Student: The target is the quinol monooxygenase YgiN from Variovorax: MKRMIRYRLKADCVAENERLAAAVYEELRRVRPAGLRYATFRLDDGVSFVHLVSYEENTATDTLTSLASFKAFTAGVRDRCEDPPVTTELKEIGSYGFFDR

The starting binder is a nanobody, numbered sequentially along its chain: EVQLVESGGGLVQPGGSLRLSCAASGYTSSLGDMGWYRQAPGKGREFVAAISKTGIATYADSVKGRFTISRDNSKNTVYLQMNSLRAEDTAVYYCAADDVREPFKQYWGQGTQVTVSS

Co-folded model of the target and the binder:
Amino acid sequence: MKRMIRYRLKADCVAENERLAAAVYEELRRVRPAGLRYATFRLDDGVSFVHLVSYEENTATDTLTSLASFKAFTAGVRDRCEDPPVTTELKEIGSYGFFDR
Amino acid sequence: EVQLVESGGGLVQPGGSLRLSCAASGYTSSLGDMGWYRQAPGKGREFVAAISKTGIATYADSVKGRFTISRDNSKNTVYLQMNSLRAEDTAVYYCAADDVREPFKQYWGQGTQVTVSS
């Protein structure tokens, strides 16, 4: 399962969003959950963000959402946004260096 | 559509206890974790506690040892036992539930006021 989440922030909320996202990655590096791939990108406009989420087969879908840092990040994400998060299902057509077998 | 209904808020003295309840109804098959967030006047919404379908609980540091979260999956209901309450616990407490299909989507209740005042 692969999904993209895209949103655009209020300009004065970018630093807070990045701080909260950084805390998620700190927890991920400590917990090291199996079967999860996760990446976060800020777009060139400085205020739009894209997250990629991938779960391997037979991976519990709560491995990211159960993290305390992730709950802290999502608690206010809609309030930080000009354009709220939109989730898009992805069909993998190819992958190199990301979702390798 | 999922609806969340909170109950159990109120006015309590410092050191007192309250028990919050939140029942989910509607299309509940996609729900993941359920939990509690709070918002004090002039502040952002703060994570308090959450519990997974399998009973794994996560707490904010500020409430560890004082608050206990529990869940009855047969009733789609989550409870928050709040002990040793302090003035800084005064806030509107919101029930929230995750959607397992959309990691940034949460369902929110309307909130219940908790006021800790001497």

How does it sit on the target?

Tutor: The structures here are models, so every effect on binding is a prediction, not a measurement. The binder's CDR3 reaches toward the target's strands. There its P103 rests on I5, and its F104 lies among the target's I5, Y7, H51, F70, F73 and P85.

Along a target helix, K71 forms salt bridges with the binder's D33 and D98 and is flanked by its Y37, F47 and A50. The binder's Y37 and W108 cover A75, F47 covers A68, and Q106 lies against T74. Its D33 also hydrogen-bonds to the target's S66, while sitting near the like-charged D62.

Student: What does I56R do in the first round?

Tutor: It is predicted to be beneficial and becomes the incumbent, the best design so far. In CDR2, I56 has no lasting contact with the target. Arginine forms a salt bridge with the target's D62 and a hydrogen bond to S66. The binder's D33 gives up its bond to S66, while T58 gains one to that residue's backbone. A long cation plausibly suits an acidic spot that previously faced a binder aspartate.

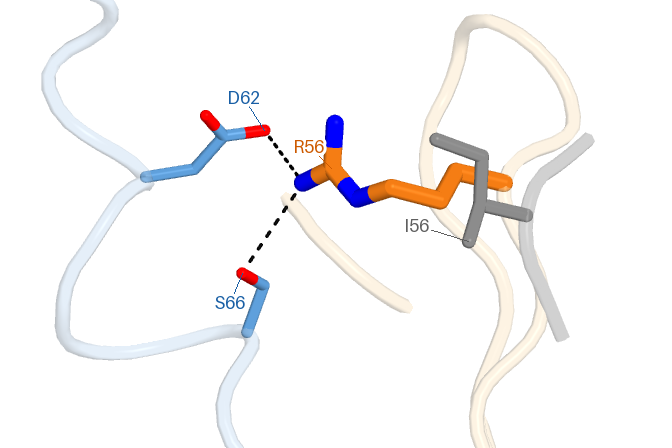
I56R beside the target's D62 and S66, with the old side chain gray, the new one orange and target residues blue. Throughout, dashed lines are the polar contacts of just the one model drawn; the text counts only contacts that most of the models share.

Student: With R56 in place, what about F104Y?

Tutor: Computed binding goes down sharply, so F104 stays. Tyrosine keeps the same neighbors and adds hydrogen bonds to the target's Y38 and H51, but the backbone of the binder's V100 loses its bond to the target's R3. Burying a hydroxyl in this largely hydrophobic pocket may cost more than the new bonds repay, or may shift the loop.

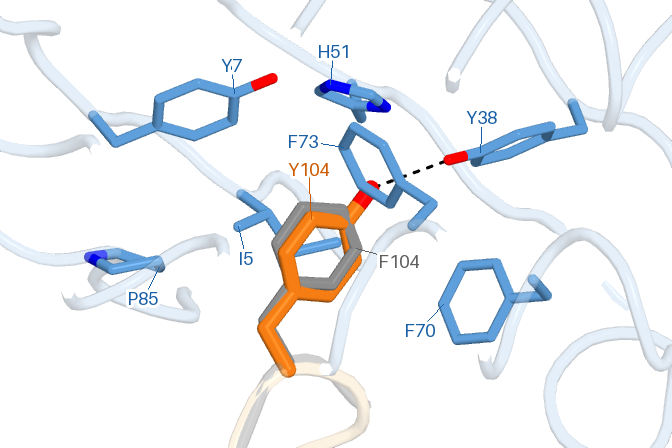
F104Y among the target's I5, Y7, Y38, H51, F70, F73 and P85.

Student: And reversing a CDR3 charge with K105E?

Tutor: The calculation disfavors it, and lysine is retained. K105 only grazes the target's R78, whereas glutamate forms a salt bridge with it. The binder's D33 and E102 gain hydrogen bonds to the target's S66 and T87, while T58 loses its bond to the S66 backbone. These contacts do not readily explain the decline, though exposed salt bridges often contribute little.

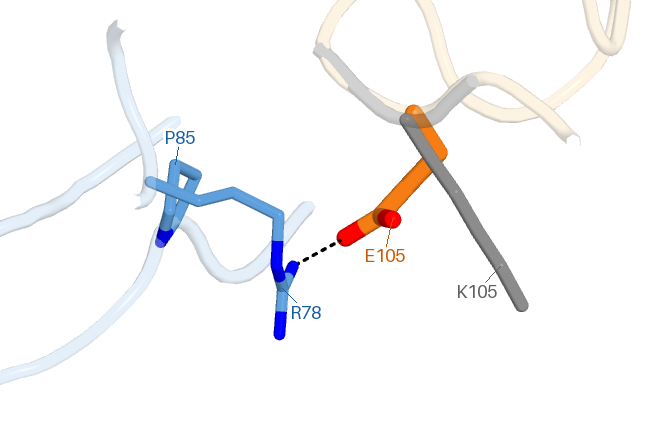
K105E with the target's R78 and P85.

Student: What happens next door with Q106K?

Tutor: This is expected to be a stronger binder, and it takes over as incumbent. In the previous incumbent, Q106 only brushes the target's T74 and A75. Lysine lies against T74 and hydrogen-bonds to it, although the binder's D33 loses some packing against K71. Its long chain and terminal amine probably match both the methyl and the hydroxyl of threonine.

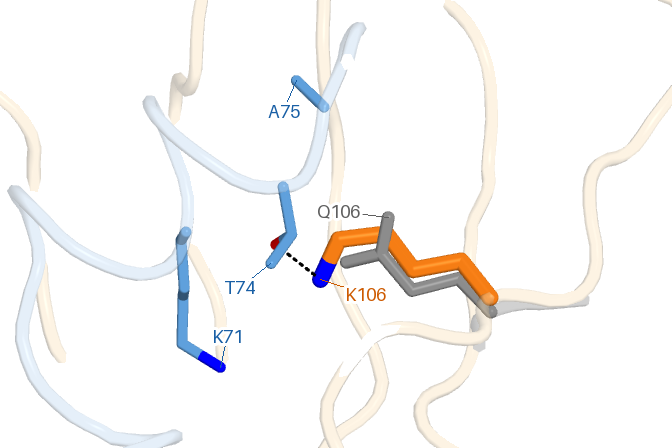
Q106K near the target's K71, T74 and A75.

Student: How does P103Y fare on the design carrying R56 and K106?

Tutor: It is predicted to be harmful, so proline remains. P103 rests on the target's I5, while tyrosine lies against the target's V53 and T65 instead. Elsewhere the binder's D33 regains packing with K71, and its R101 backbone and E102 bond to the target's R3 and T87. Those additions apparently cannot offset losing the I5 contact or proline's restraint on the loop.

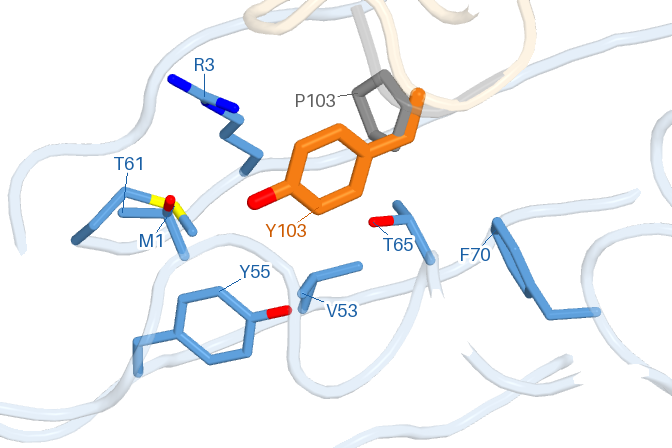
P103Y with nearby target residues, including R3, V53, T65 and F70.

Student: What about D33Y together with F104L?

Tutor: The pair is predicted to be strongly deleterious and is dropped. In CDR1, tyrosine removes the like-charge pairing with the target's D62 and spreads over D62, T65, S66 and K71, but forfeits the salt bridge to K71. Leucine stays in the pocket yet no longer reaches the target's H51 or T74. The binder's D98 also loses its bridge to K71, and F47 and T58 leave A68. Lost charge pairing and a less filled pocket could both matter; their shares cannot be separated.

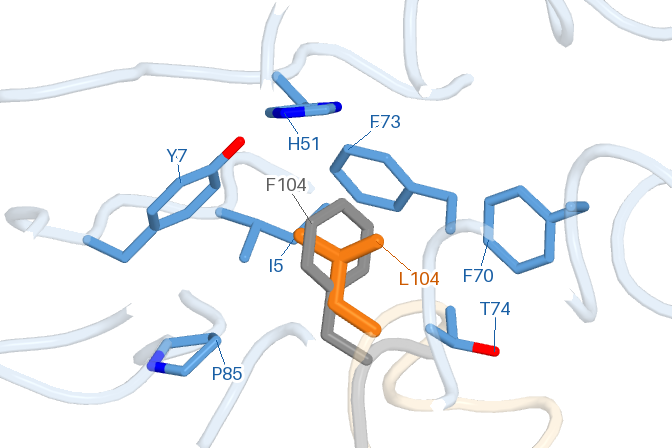
F104L among the target's I5, Y7, H51, F70, F73, T74 and P85.

Student: What does E102N do?

Tutor: It is predicted to be neutral, and the incumbent stands. The CDR3 glutamate skims the target's T87, while asparagine sits against it and makes a hydrogen bond. The backbone bond to the target's R3 passes from the binder's V100 to R101, P103 trades I5 for F70, and F104 loses T74. The gains and losses seem to cancel.

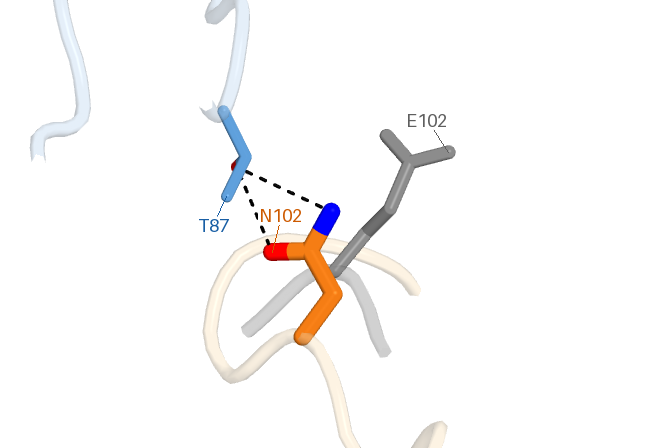
E102N beside the target's T87.

Student: And S52P in CDR2?

Tutor: Computed binding goes down, so serine is kept. Either residue makes only glancing contact with the target's D62. The differences lie elsewhere: the binder's F47 loses A68 and F104 loses T74, while K106 picks up A75. Proline may alter the CDR2 backbone enough to change how the binder sits.

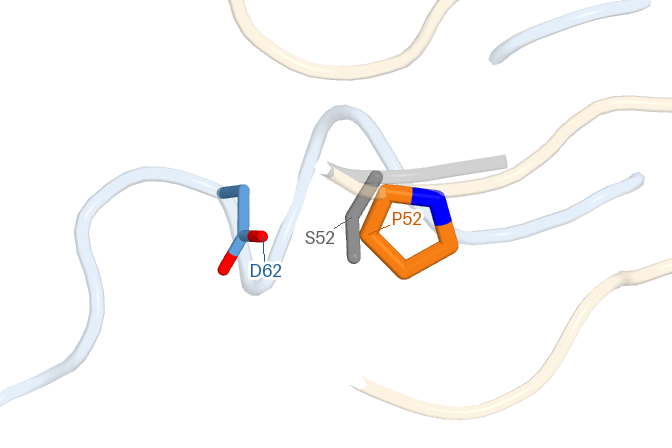
S52P near the target's D62.

Student: What about A50V, also in CDR2?

Tutor: Expect a much weaker binder; alanine stays. Both side chains touch the target's K71, but with valine the binder's F47 loses A68 and K71, and T58 loses A68. In CDR3, the R101 backbone gains a bond to the target's R3 and P103 gains F70. The likely problem is space, with the branched side chain pushing its neighbors off the helix.

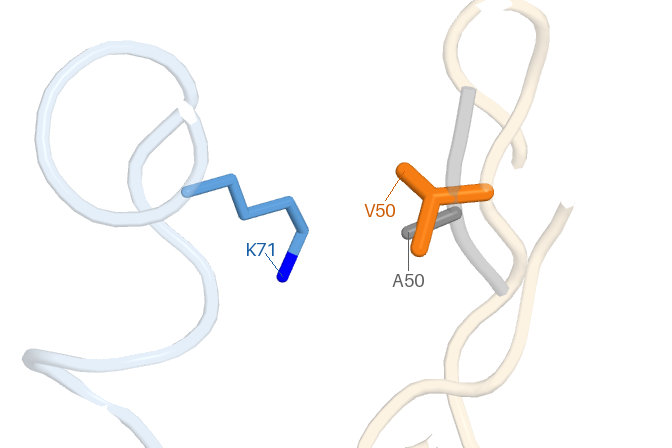
A50V against the target's K71.

Student: How does the round with D98W turn out?

Tutor: The calculation strongly disfavors it, and it is not carried forward. In CDR3, D98 forms a salt bridge with the target's K71. With tryptophan, the model cannot place the binder reliably, so no new contacts can be described. Replacing a charge partner with a bulky ring is a plausible cause.

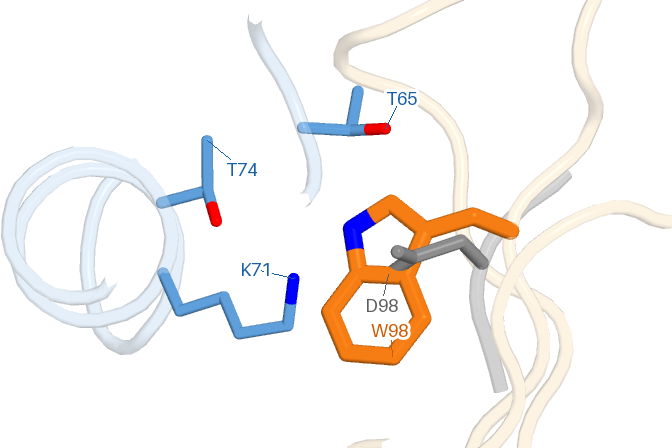
D98W with the target's T65, K71 and T74.

Student: What happens when R101D comes with F104T?

Tutor: Together they are predicted to be harmful, leaving the incumbent unchanged. R101 lightly touches the target's R3, T87 and E89, and aspartate brushes only R3. Threonine gives up the aromatic pocket, keeping P85 and turning to V77 and R78, with hydrogen bonds to the latter. The binder's P103 moves from I5 to T65, V100 loses its bond to R3, and E102 gains one to T87. I suspect the vacated pocket, but neither substitution is tested alone.

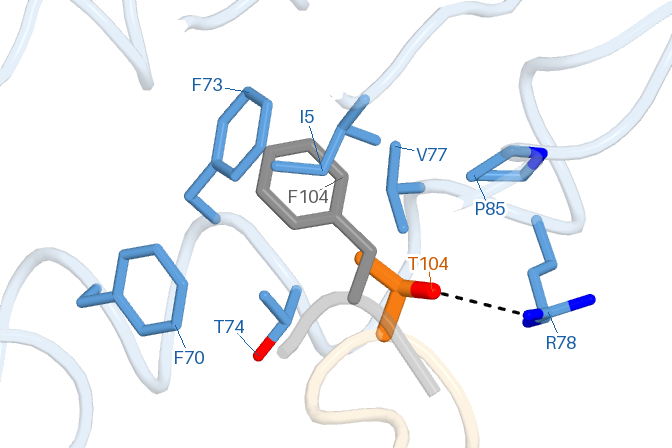
F104T with the target's I5, F70, F73, T74, V77, R78 and P85.

Student: And D98E with R101G?

Tutor: This pair is favored by the calculation, and both substitutions enter the incumbent. Glutamate preserves the salt bridge to the target's K71, and glycine, like arginine, is only marginally in touch with R3, T87 and E89. The contacts therefore leave the gain unexplained. A longer acid might reach K71 more comfortably, or glycine might relax the loop and remove a positive charge near R3. Neither can take the credit alone.

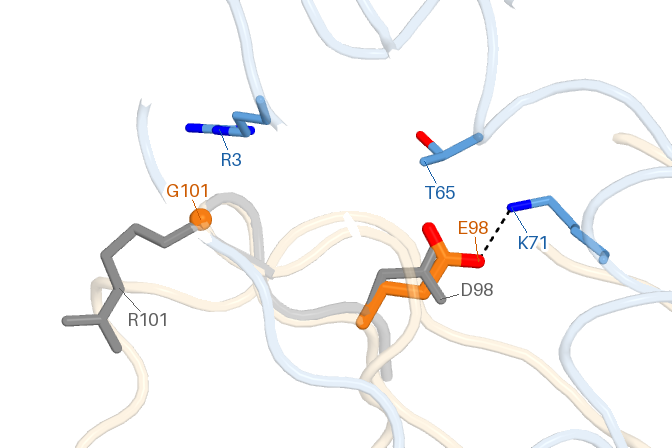
D98E and R101G with the target's R3, T65 and K71.

Student: On that design, what do T54S and A57T do?

Tutor: Computed binding is essentially unchanged, and they are not adopted. Neither CDR2 position holds a persistent contact before or after, although the binder's R56 gains some packing against the target's S66. Modest changes away from the target's surface appear to be tolerated.

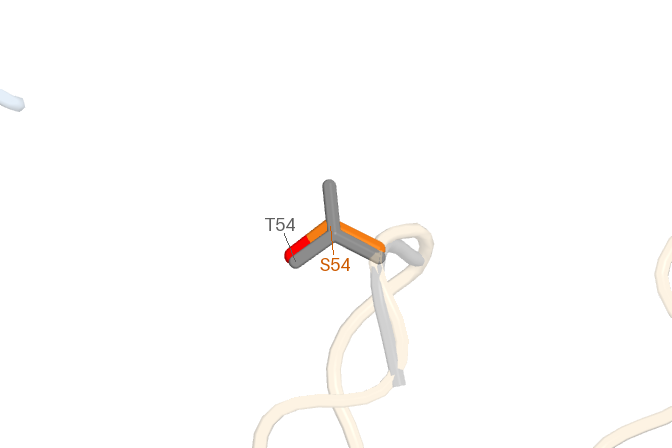
T54S, with no target residue close enough to be drawn.

Student: What about P103Y again, now alongside E98 and G101?

Tutor: Here it is predicted to be severely deleterious, so proline stays. P103 rests on the target's I5, whereas the tyrosine variant has no dependable modeled arrangement. Both backgrounds disfavor it, consistent with a need for a compact, rigid residue. With glycine nearby, the loop may rely even more on proline.

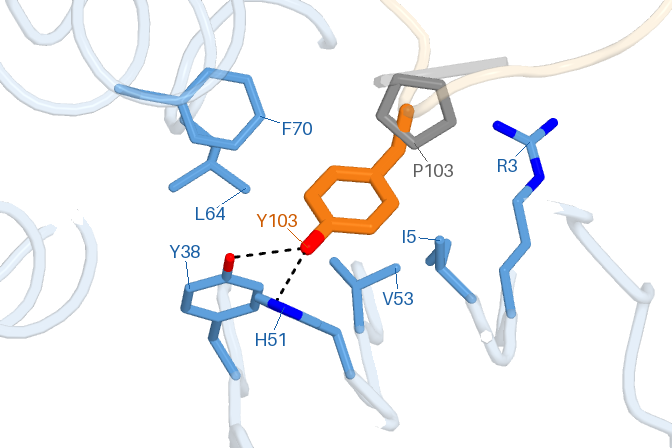
P103Y with nearby target residues, including I5, Y38, H51, V53, L64 and F70.

Student: What does V100K do in that loop?

Tutor: It is predicted to be harmless but offers no advantage, so valine remains. Both residues merely graze the target's R3. The side chain is probably too peripheral for the added charge to matter.

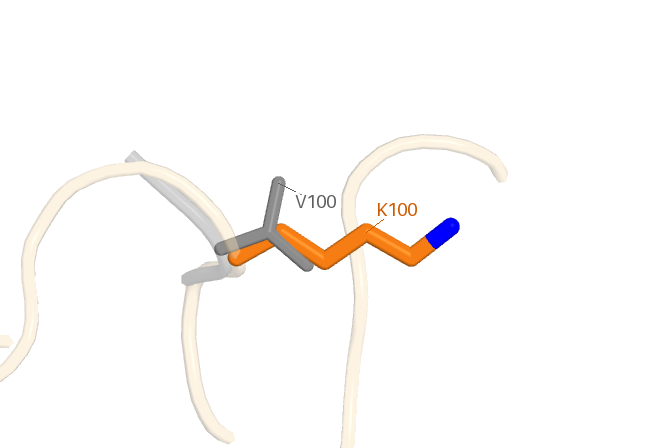
V100K, with no target residue near enough to be shown.

Student: And K53R in the binder's CDR2?

Tutor: The predicted effect is neutral, and the incumbent holds. Neither residue engages the target steadily, and the charge is conserved. The binder's K106 loses its packing against the target's T74, with no evident cost.

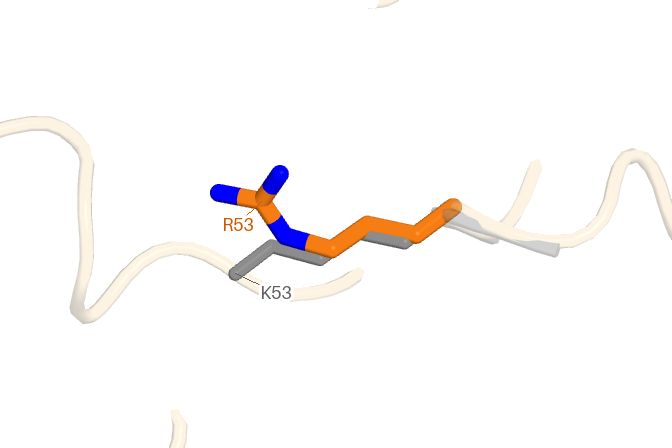
K53R, with no target residue within drawing range.

Student: How about E102S?

Tutor: Computed binding stays about level, so glutamate is kept. Serine, like glutamate, only skims the target's T87. Together with the asparagine result, this suggests the position accepts various polar residues and does not need its charge.

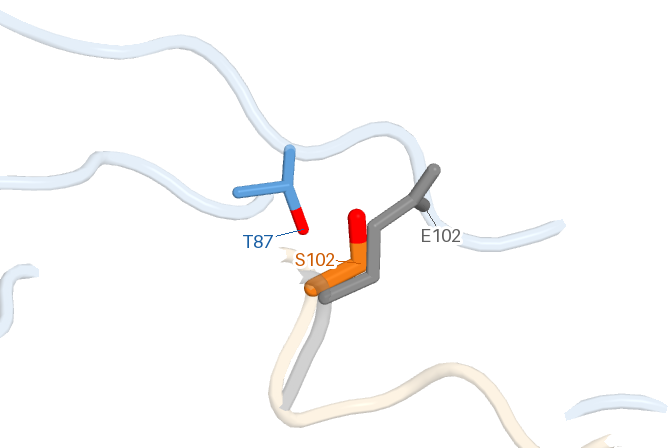
E102S beside the target's T87.

Student: Which design comes out best overall?

Tutor: The one carrying I56R, D98E, R101G and Q106K. It is expected to be a much stronger binder than the start, and its interface is modeled with confidence.

Its sequence is: EVQLVESGGGLVQPGGSLRLSCAASGYTSSLGDMGWYRQAPGKGREFVAAISKTGRATYADSVKGRFTISRDNSKNTVYLQMNSLRAEDTAVYYCAAEDVGEPFKKYWGQGTQVTVSS

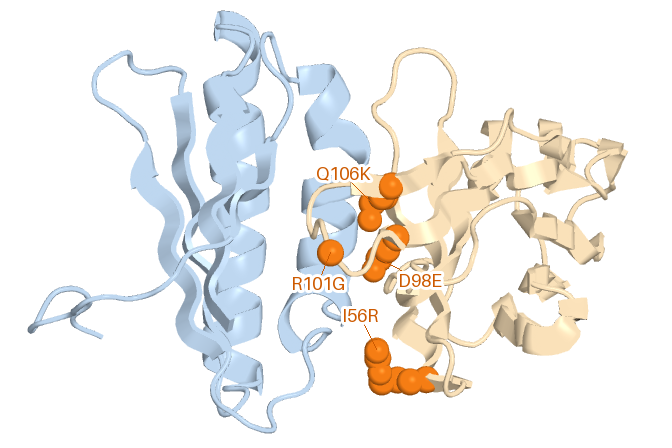
The final complex, with the target pale blue, the binder pale orange and the side chains that differ from the start as orange spheres.

Student: So what does this target want from a binder?

Tutor: The predictions favor phenylalanine at binder position 104, filling the pocket around the target's I5, Y7, H51, F70 and F73, with proline at 103 resting on I5. They favor acids at 33 and 98 facing the target's K71, and a small alanine at 50, which seems to let F47 and T58 settle on the helix. The binder's Y37 and W108 cover the target's A75, though neither is varied. Arginine at 56 suits the target's D62, and lysine at 106 suits T74. Glutamate at 98 and glycine at 101 are supported only as a pair, while binder positions 53, 54, 57, 100 and 102 tolerate the changes tried.

The predictions argue against bulk at 50, 98 or 103, proline at 52, glutamate at 105 and a hydroxyl on the ring at 104. Smaller residues at 104 are also disfavored, though tested only in pairs. An extra hydrogen bond or salt bridge does not guarantee better computed binding, so preserve the fit in the pocket and around the target's K71 first.